# Editing a nanobody against an ATP synthase delta/epsilon protein

The starting design is a nanobody that sits against the strands of its target, with CDR3 running along one strand and CDR2 resting on neighbouring side chains. The target is the ATP synthase F1 complex delta/epsilon subunit N-terminal domain-containing protein of Candidatus Babeliales, possibly just one domain of it.

Target: MKLSVISPQSIQQYAIVWVEINTPVGNLVIQENHAPMIVEIEPNSEILLMQENGKQMSILVVQGFIHVTHQEIKLLITKEA

Starting nanobody: QVQLQESGGGLVQAGGSLRLSCAASGNISRLEALGWYRQAPGKERELVASIDRYGITYYADSVKGRFTISRDNAKNTVYLQMNSLKPEDTAVYYCAAMPPPSRPRGGITPLEYDYWGQGTQVTVSS

Modelled complex:
Amino acid sequence: MKLSVISPQSIQQYAIVWVEINTPVGNLVIQENHAPMIVEIEPNSEILLMQENGKQMSILVVQGFIHVTHQEIKLLITKEA
Amino acid sequence: QVQLQESGGGLVQAGGSLRLSCAASGNISRLEALGWYRQAPGKERELVASIDRYGITYYADSVKGRFTISRDNAKNTVYLQMNSLKPEDTAVYYCAAMPPPSRPRGGITPLEYDYWGQGTQVTVSS
Repeated sequence: MKLSVISPQSIQQYAIVWVEINTPVGNLVIQENHAPMIVEIEPNSEILLMQENGKQMSILVVQGFIHVTHQEIKLLITKEA
Repeated sequence: QVQLQESGGGLVQAGGSLRLSCAASGNISRLEALGWYRQAPGKERELVASIDRYGITYYADSVKGRFTISRDNAKNTVYLQMNSLKPEDTAVYYCAAMPPPSRPRGGITPLEYDYWGQGTQVTVSS
């Protein structure tokens, strides 16, 4: 599935297997076929992702939201470190 | 601070099965991921399978449907069940562990497997 990382400075896209986020109400792992949602990322937290090529990455989110649809995931970073 | 020791390698005929074990000296439930890599002679080391702290698995295309990674947190052990083995599976197999991020690093940061075992030889004869 596709993850778009959208920030004030850039847009980057990744082919991913899963993404793990922390929210104010708990931790979530989003995989293919996850139900659609929009949720705030816990401020100043790292999200973790597994790419389809087996490489894992972290992304620091000072302030942002994640928007999950059936087709793609958008990470909207509103404030960068 | 995590020591890893592989076992279960050996010689097997094509179509056979082996189960690799990796014993850890520390609590594996706190690791971000555990993985199995392999390296055939003259080739680069490649990730074969991984399992994260939530039990989410990854498999290389070459082993999907044949290999299964699992872990037992109570025994501090990760396993690789290898079925329907092919001569192309001949390699040294390494257990590897990824520590959790210790603190925010800023921006986008690759995560690394920092801890490695010594490897166990798997040889698949035709």

Numbering is sequential along each chain, not by an antibody scheme. The binder's Gly107, Thr109 and Leu111 pair backbone to backbone with target Leu60, Ser58 and Gln56. Its CDR2 meets target Trp18, Glu20, Val29 and Met50, among others.

The structures and binding effects here, however plausible, are computed rather than measured. Every edit is to the binder, and each mutant is made from and compared with the template, the best design so far.

## Arginine 53 to tyrosine, leucine 111 to glutamine

Problem: Arg53 in CDR2 forms a salt bridge with target Glu20. Leu111 in CDR3 bonds to the backbone of target Gln56 and packs against target Gln56 and Met57. Predict the consequence for engagement of changing arginine 53 to tyrosine and leucine 111 to glutamine.

Solution: Probably weaker engagement, so the template stays. The mutant cannot be placed reliably. It gives up both a charge pair and a nonpolar side chain, and either loss could be responsible.

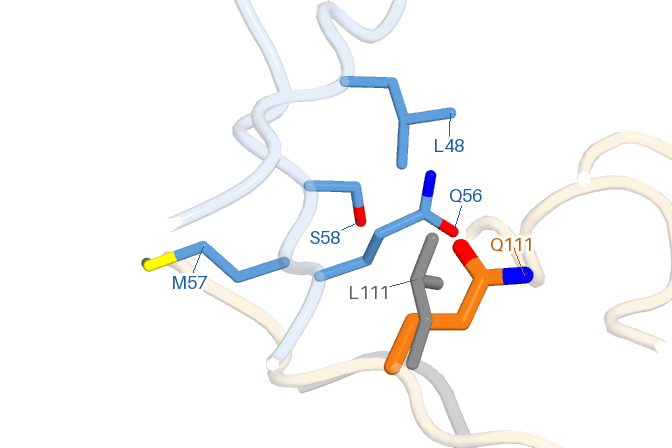
Leucine 111 to glutamine beside target Leu48, Gln56, Met57 and Ser58, with the old side chain gray, the new one orange and target residues blue. These views use one predicted model apiece and draw its polar contacts as dashes; a bond that most other predictions lack is treated as absent in the text.

## Serine 50 to tyrosine

Problem: Ser50 in CDR2 only grazes target Met50. Is serine 50 to tyrosine expected to enhance or reduce affinity?

Solution: It is expected to reduce it greatly, and no convincing complex emerges. The space that holds a serine may be too tight for an aromatic ring.

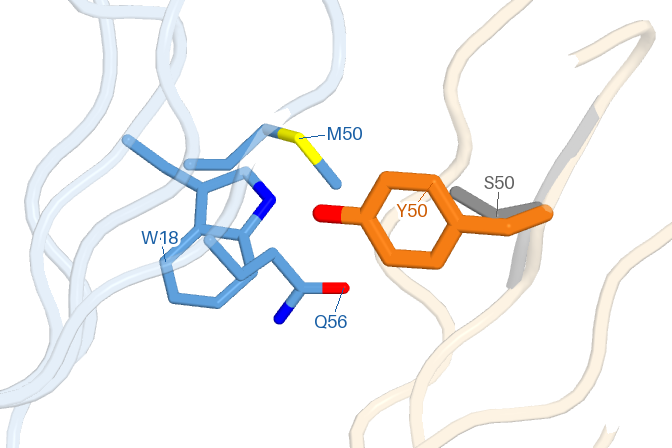
Serine 50 to tyrosine, overlaid on the template's pose, with target Trp18, Met50 and Gln56.

## Aspartate 52 to tyrosine, threonine 109 to leucine

Problem: Asp52 in CDR2 rests on target Trp18, near the like charge of target Glu20. Thr109 in CDR3 pairs with the backbone of target Ser58. How is predicted binding affected by aspartate 52 to tyrosine with threonine 109 to leucine?

Solution: Very negatively, and the binder's position becomes uncertain. Removing the repulsion sounds helpful, but tyrosine may crowd the site, and leucine may suit strand pairing less than threonine does.

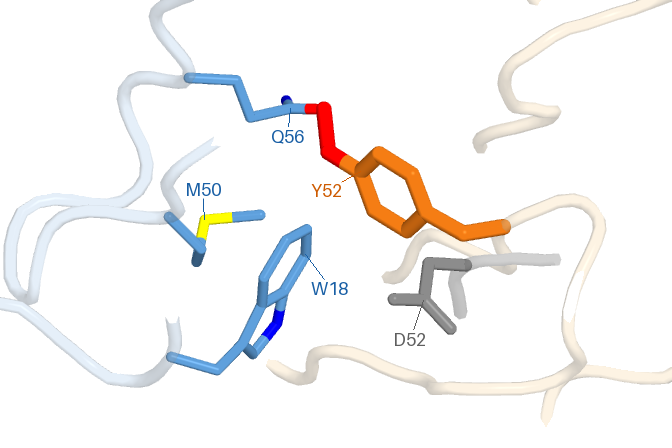
Aspartate 52 to tyrosine with target Trp18, Met50 and Gln56.

## Isoleucine 108 to phenylalanine

Problem: Ile108 in CDR3 lies against target Met57 and Ile59. Classify predicted binding after isoleucine 108 to phenylalanine as increased, decreased or unchanged.

Solution: Decreased, with no dependable binding arrangement. Both side chains are hydrophobic, so shape is the likely issue: a flat ring may fit worse than a compact branched chain.

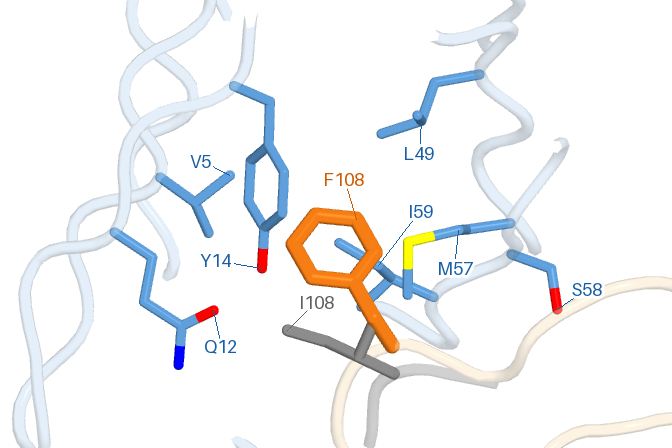
Isoleucine 108 to phenylalanine near target Tyr14, Met57, Ser58 and Ile59.

## Arginine 53 to threonine, tyrosine 54 to proline

Problem: Arg53 pairs with target Glu20, while its neighbour Tyr54 packs against and hydrogen-bonds to target Glu20 and Asn27. Should arginine 53 to threonine with tyrosine 54 to proline be avoided?

Solution: Yes, predicted binding drops and the pose is in doubt. Neither replacement offers Glu20 a positive charge, and proline may also bend the loop. The two effects cannot be separated.

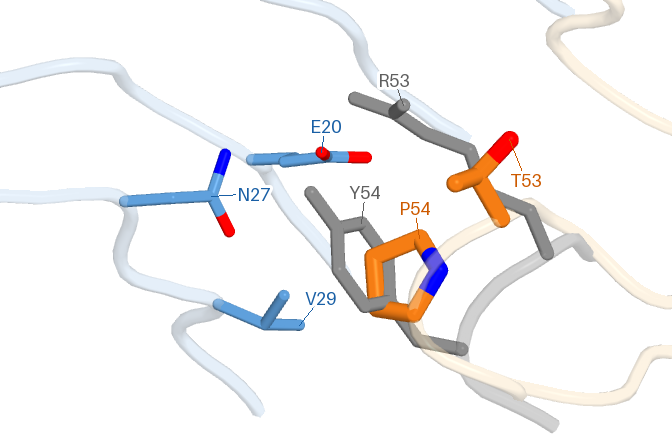
Arginine 53 to threonine and tyrosine 54 to proline with target Glu20, Asn27 and Val29.

## Leucine 111 to serine

Problem: Leu111 combines a backbone bond to target Gln56 with packing on target Gln56 and Met57. Predict the consequence of leucine 111 to serine.

Solution: Probably much weaker engagement, without a settled pose. Serine could still make the backbone bond, which suggests that leucine's nonpolar bulk matters. The earlier glutamine mutant is consistent with this.

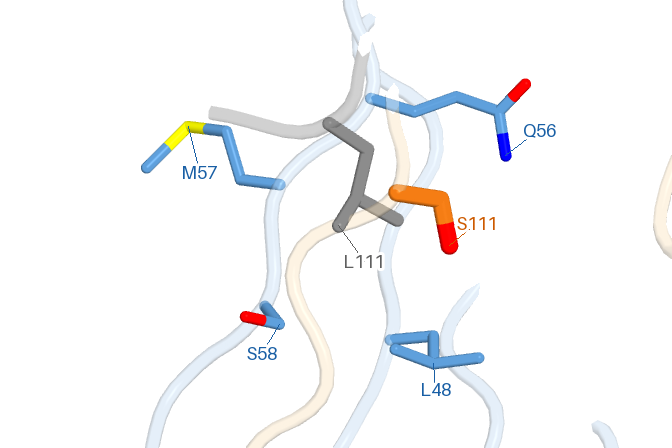
Leucine 111 to serine, overlaid on the template's pose, with target Leu48, Gln56, Met57 and Ser58.

## Aspartate 52 to tyrosine, threonine 109 to serine

Problem: Asp52 sits on target Trp18 near Glu20, and Thr109 bonds to the backbone of target Ser58. Is aspartate 52 to tyrosine with threonine 109 to serine expected to enhance or reduce affinity?

Solution: It is expected to reduce it, though less than the version with Leu109. Again the complex is poorly defined. Tyr52 is common to both mutants and so is suspect, but it is never tested alone.

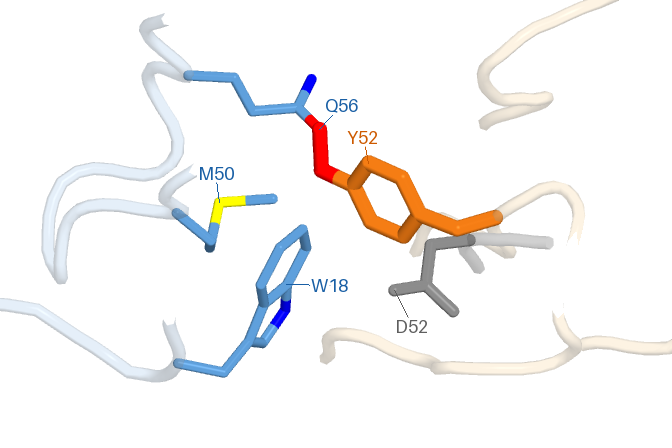
Aspartate 52 to tyrosine beside target Trp18, Met50 and Gln56.

## Methionine 98 to proline

Problem: Met98, early in CDR3, leans on target Gln56. How is modelled binding affected by methionine 98 to proline?

Solution: Very negatively, and no trustworthy placement is found. Proline restricts the backbone and lacks an amide hydrogen, so it may distort the base of the loop that pairs with the target.

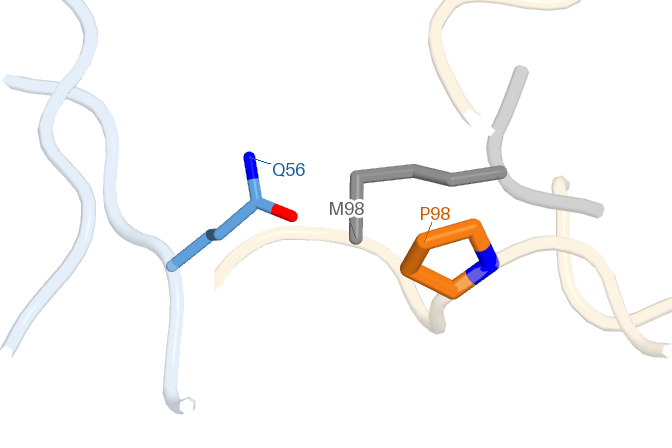
Methionine 98 to proline, overlaid on the template's pose, with target Gln56.

## Tyrosine 58 to aspartate

Problem: Tyr58 in CDR2 covers target Met50 and Gly54 and hydrogen-bonds to the backbone of target Glu52. Classify the predicted effect on binding of tyrosine 58 to aspartate.

Solution: Sharply decreased, with the docking left unresolved. Aspartate removes the ring and brings a negative charge toward target Glu52, and both could hurt.

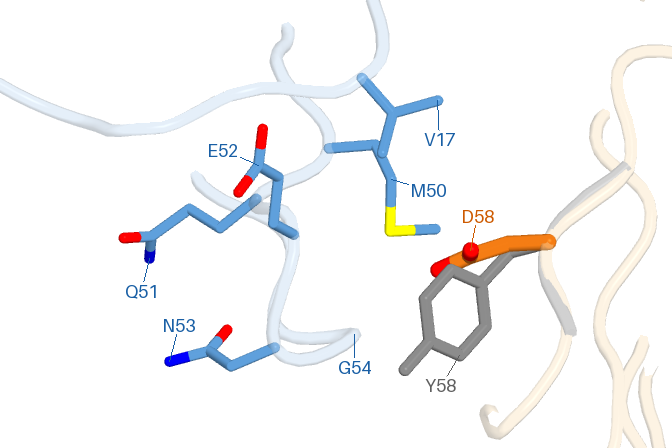
Tyrosine 58 to aspartate, overlaid on the template's pose, with target Val17 and Met50 through Gly54.

## Threonine 109 to valine

Problem: Thr109 holds target Ser58 through a backbone hydrogen bond. Should threonine 109 to valine be avoided?

Solution: On this template, yes: predicted binding falls steeply and the pose becomes unreliable. Valine has nearly the same shape and could make the same backbone bond, so the contacts do not explain the drop.

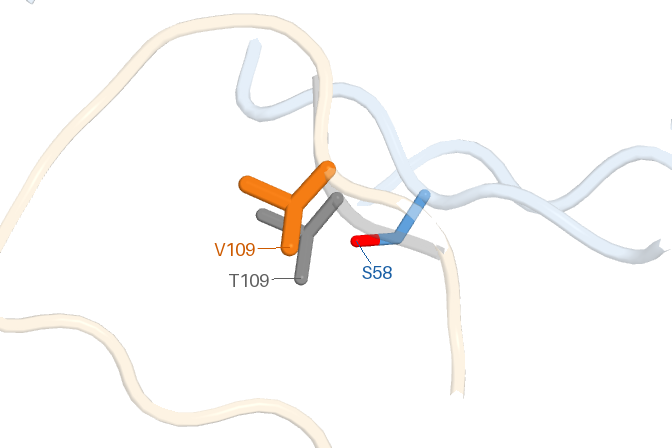
Threonine 109 to valine with target Ser58.

## Tyrosine 58 to serine

Problem: Tyr58 lies over target Met50 and Gly54 and reaches the backbone of target Glu52. Predict the consequence of tyrosine 58 to serine.

Solution: Probably much weaker engagement, with no clear way of sitting on the target. Neutral serine fares badly just as aspartate does, which points to the missing ring more than to charge.

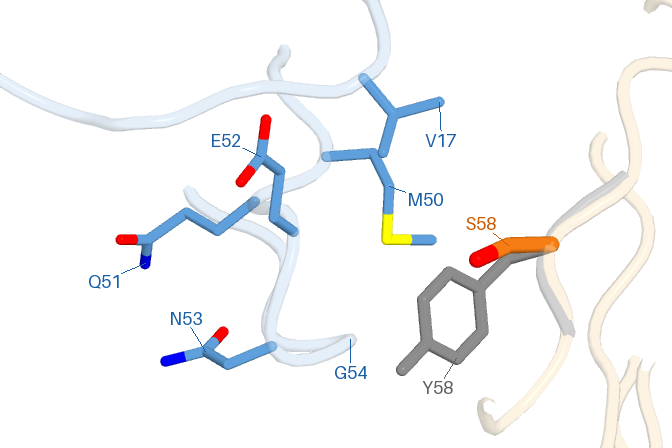
Tyrosine 58 to serine, overlaid on the template's pose, with target Val17 and Met50 through Gly54.

## Isoleucine 56 to proline

Problem: Ile56 in CDR2 packs against target Trp18 and Val29. Is isoleucine 56 to proline expected to enhance or reduce affinity?

Solution: It is expected to enhance it greatly, and this mutant becomes the template. Pro56 keeps the same partners. Elsewhere, binder Leu111 gains packing on target Ser58 and binder Tyr113 hydrogen-bonds to target Gln56, which binder Met98 no longer touches. Proline rings stack well on tryptophan, and this one may also hold CDR2 in a suitable shape.

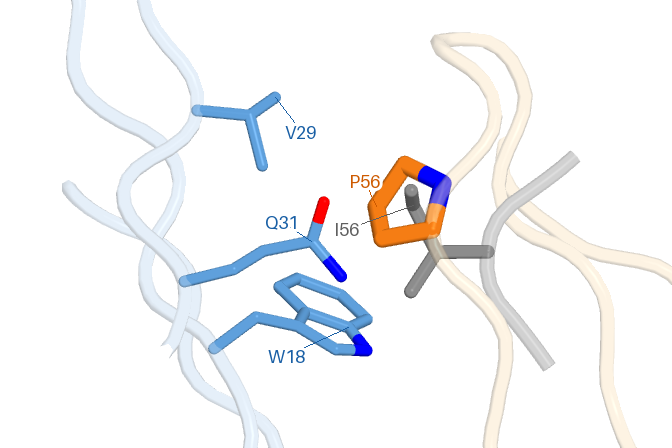
Isoleucine 56 to proline with target Trp18, Val29 and Gln31.

## Threonine 57 to glycine

Problem: Thr57, next to Pro56, only brushes target Val17 and Trp18. How is predicted binding affected by threonine 57 to glycine?

Solution: Very negatively, so the Pro56 template stays. The mutant has no secure pose. So little contact is at stake that the likelier cause is glycine loosening CDR2.

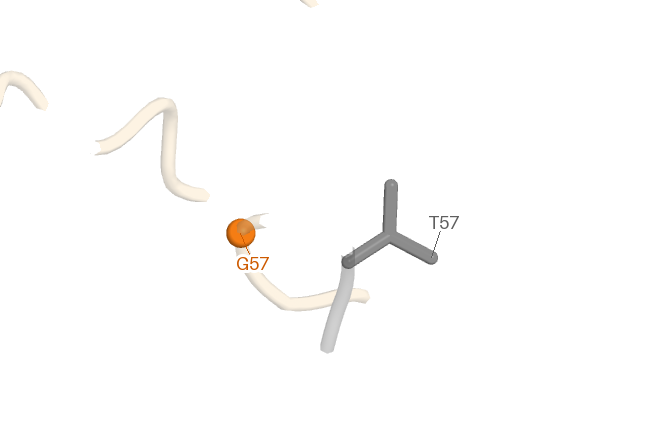
Threonine 57 to glycine, with no target residue close enough to be drawn.

## Aspartate 52 to asparagine, tyrosine 58 to tryptophan

Problem: Asp52 still rests on target Trp18 near the negative Glu20, and Tyr58 packs on target Met50 and Gly54. Classify the predicted effect on binding of aspartate 52 to asparagine with tyrosine 58 to tryptophan.

Solution: Increased, and both edits enter the template. Asn52 stays on Trp18 and hydrogen-bonds to Glu20. Trp58 keeps tyrosine's packing, extends it to target Asn53 and bonds to the backbone of target Glu52. Binder Tyr54 trades packing on target Asn27 for a hydrogen bond and touches target Val29, while binder Pro56 reaches target Gln31. Relieved repulsion and a broader ring are both plausible causes, and this mutant cannot tell them apart.

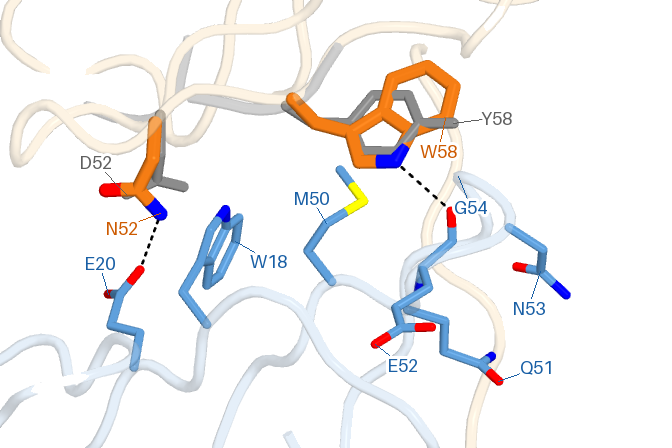
Aspartate 52 to asparagine and tyrosine 58 to tryptophan with target Trp18, Glu20 and Met50 through Gly54.

## Tyrosine 54 to lysine

Problem: Tyr54 now packs on target Glu20 and Val29 and hydrogen-bonds to target Asn27. Should tyrosine 54 to lysine be avoided?

Solution: No, it boosts predicted binding and is carried forward. Lys54 packs only on Glu20. Binder Asn52 switches its hydrogen bond from target Glu20 to target Gln56, and framework Leu47 meets target Gly54. Binder Pro56 and Pro101 lose touch with target Gln31 and Leu48, respectively. A positive charge near Glu20 may explain the gain, although no salt bridge is seen.

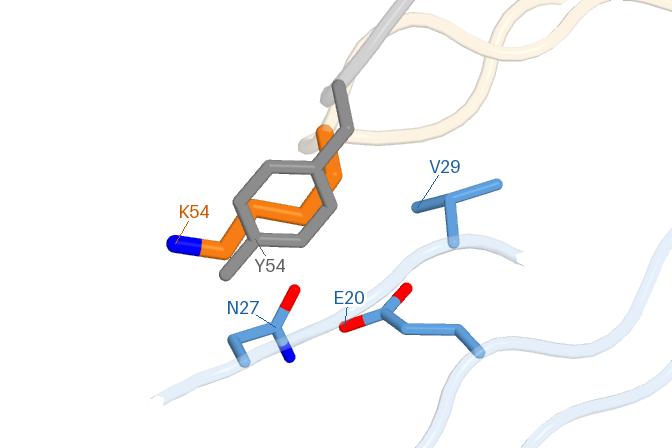
Tyrosine 54 to lysine with target Glu20, Asn27 and Val29.

## Tryptophan 58 to tyrosine, threonine 109 to valine

Problem: In this template, Trp58 covers target Val17, Met50, Asn53 and Gly54 and bonds to the backbone of target Gln51 and Glu52. Thr109 pairs with target Ser58. Predict the consequence of tryptophan 58 to tyrosine with threonine 109 to valine.

Solution: Probably no change in engagement, so the template stays. Tyr58 keeps everything but the bond to Gln51, and Val109 keeps the backbone pairing. Either aromatic ring seems to serve. Valine, so costly in the starting design, is tolerated here, perhaps because the edited CDR2 anchors the binder better.

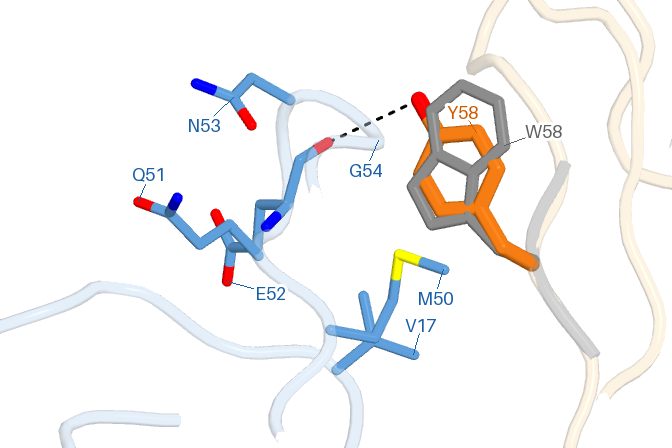
Tryptophan 58 to tyrosine with target Val17 and Met50 through Gly54.

## Proline 104 to glycine

Problem: Pro104 in CDR3 now only skims target Glu46 and Leu60. Is proline 104 to glycine expected to enhance or reduce affinity?

Solution: It is expected to do neither, and the edit is not kept. Gly104 makes no lasting contact with the target, so this position probably contributes little.

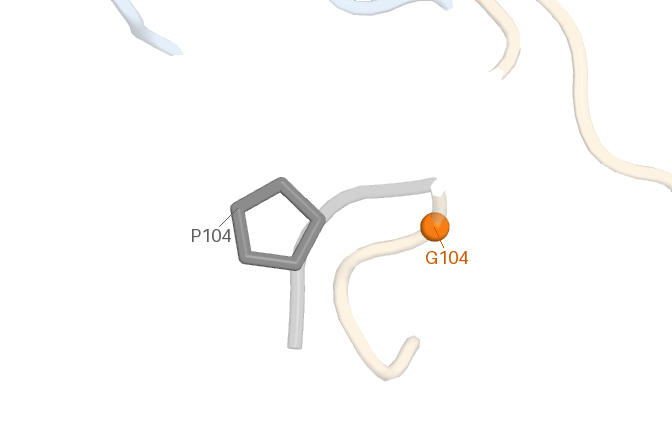
Proline 104 to glycine, with the template overlaid on the mutant's pose and no target residue close enough to be drawn.

## Proline 104 to glycine, threonine 109 to valine

Problem: Pro104 lies at the fringe of target Glu46 and Leu60, and Thr109 bonds to the backbone of target Ser58. How is predicted binding affected by proline 104 to glycine with threonine 109 to valine?

Solution: It isn't, really, and the template stays. Gly104 has no steady partner, while Val109 preserves the backbone bond. Binder Pro101 gains packing on target Ser58, and binder Trp58 loses target Val17. The threonine hydroxyl again appears dispensable on this template.

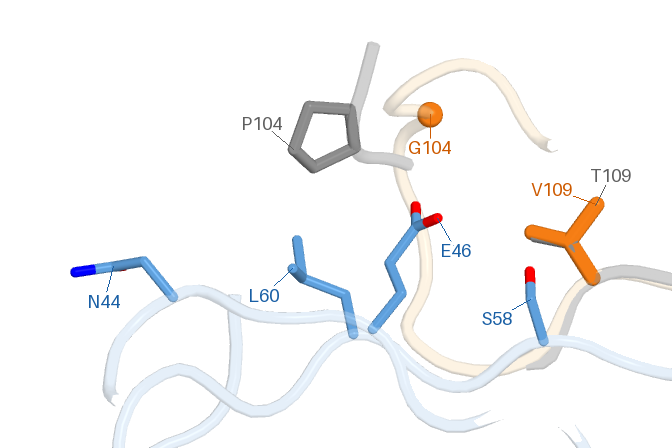
Proline 104 to glycine and threonine 109 to valine with target Asn44, Glu46, Ser58 and Leu60.

## The best design

Sequence: QVQLQESGGGLVQAGGSLRLSCAASGNISRLEALGWYRQAPGKERELVASINRKGPTWYADSVKGRFTISRDNAKNTVYLQMNSLKPEDTAVYYCAAMPPPSRPRGGITPLEYDYWGQGTQVTVSS

The best design carries aspartate 52 to asparagine, tyrosine 54 to lysine, isoleucine 56 to proline and tyrosine 58 to tryptophan, all in CDR2. It is predicted to bind far better than the start, with a confidently modelled interface.

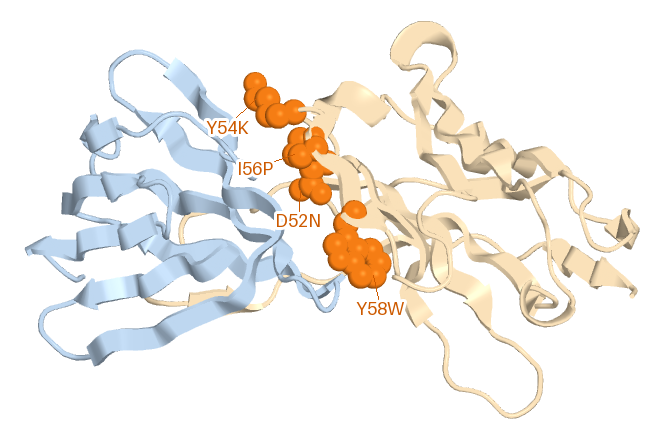
The final complex, with the target pale blue, the binder pale orange and side chains that differ from the start as orange spheres.

## What this target wants from a binder

The predictions favor a CDR3 that pairs its backbone with target Gln56, Ser58 and Leu60 through binder positions 111, 109 and 107. Alongside it, they favor branched hydrophobic side chains, with binder Ile108 on target Met57 and Ile59, and binder Leu111 on target Gln56 and Met57. Threonine is the safer choice at binder position 109, since valine is tolerated only once CDR2 has been improved.

In CDR2, they favor proline at 56 against target Trp18 and Val29, and tryptophan or tyrosine at 58 over target Met50 and Gly54. Near target Glu20, they favor a positive lysine at binder position 54 and, less certainly, a neutral asparagine at 52.

In the binder, they count against aromatic rings at 50, 108 and probably 52, small polar residues at 58 or 111, glycine at 57 and proline at 98.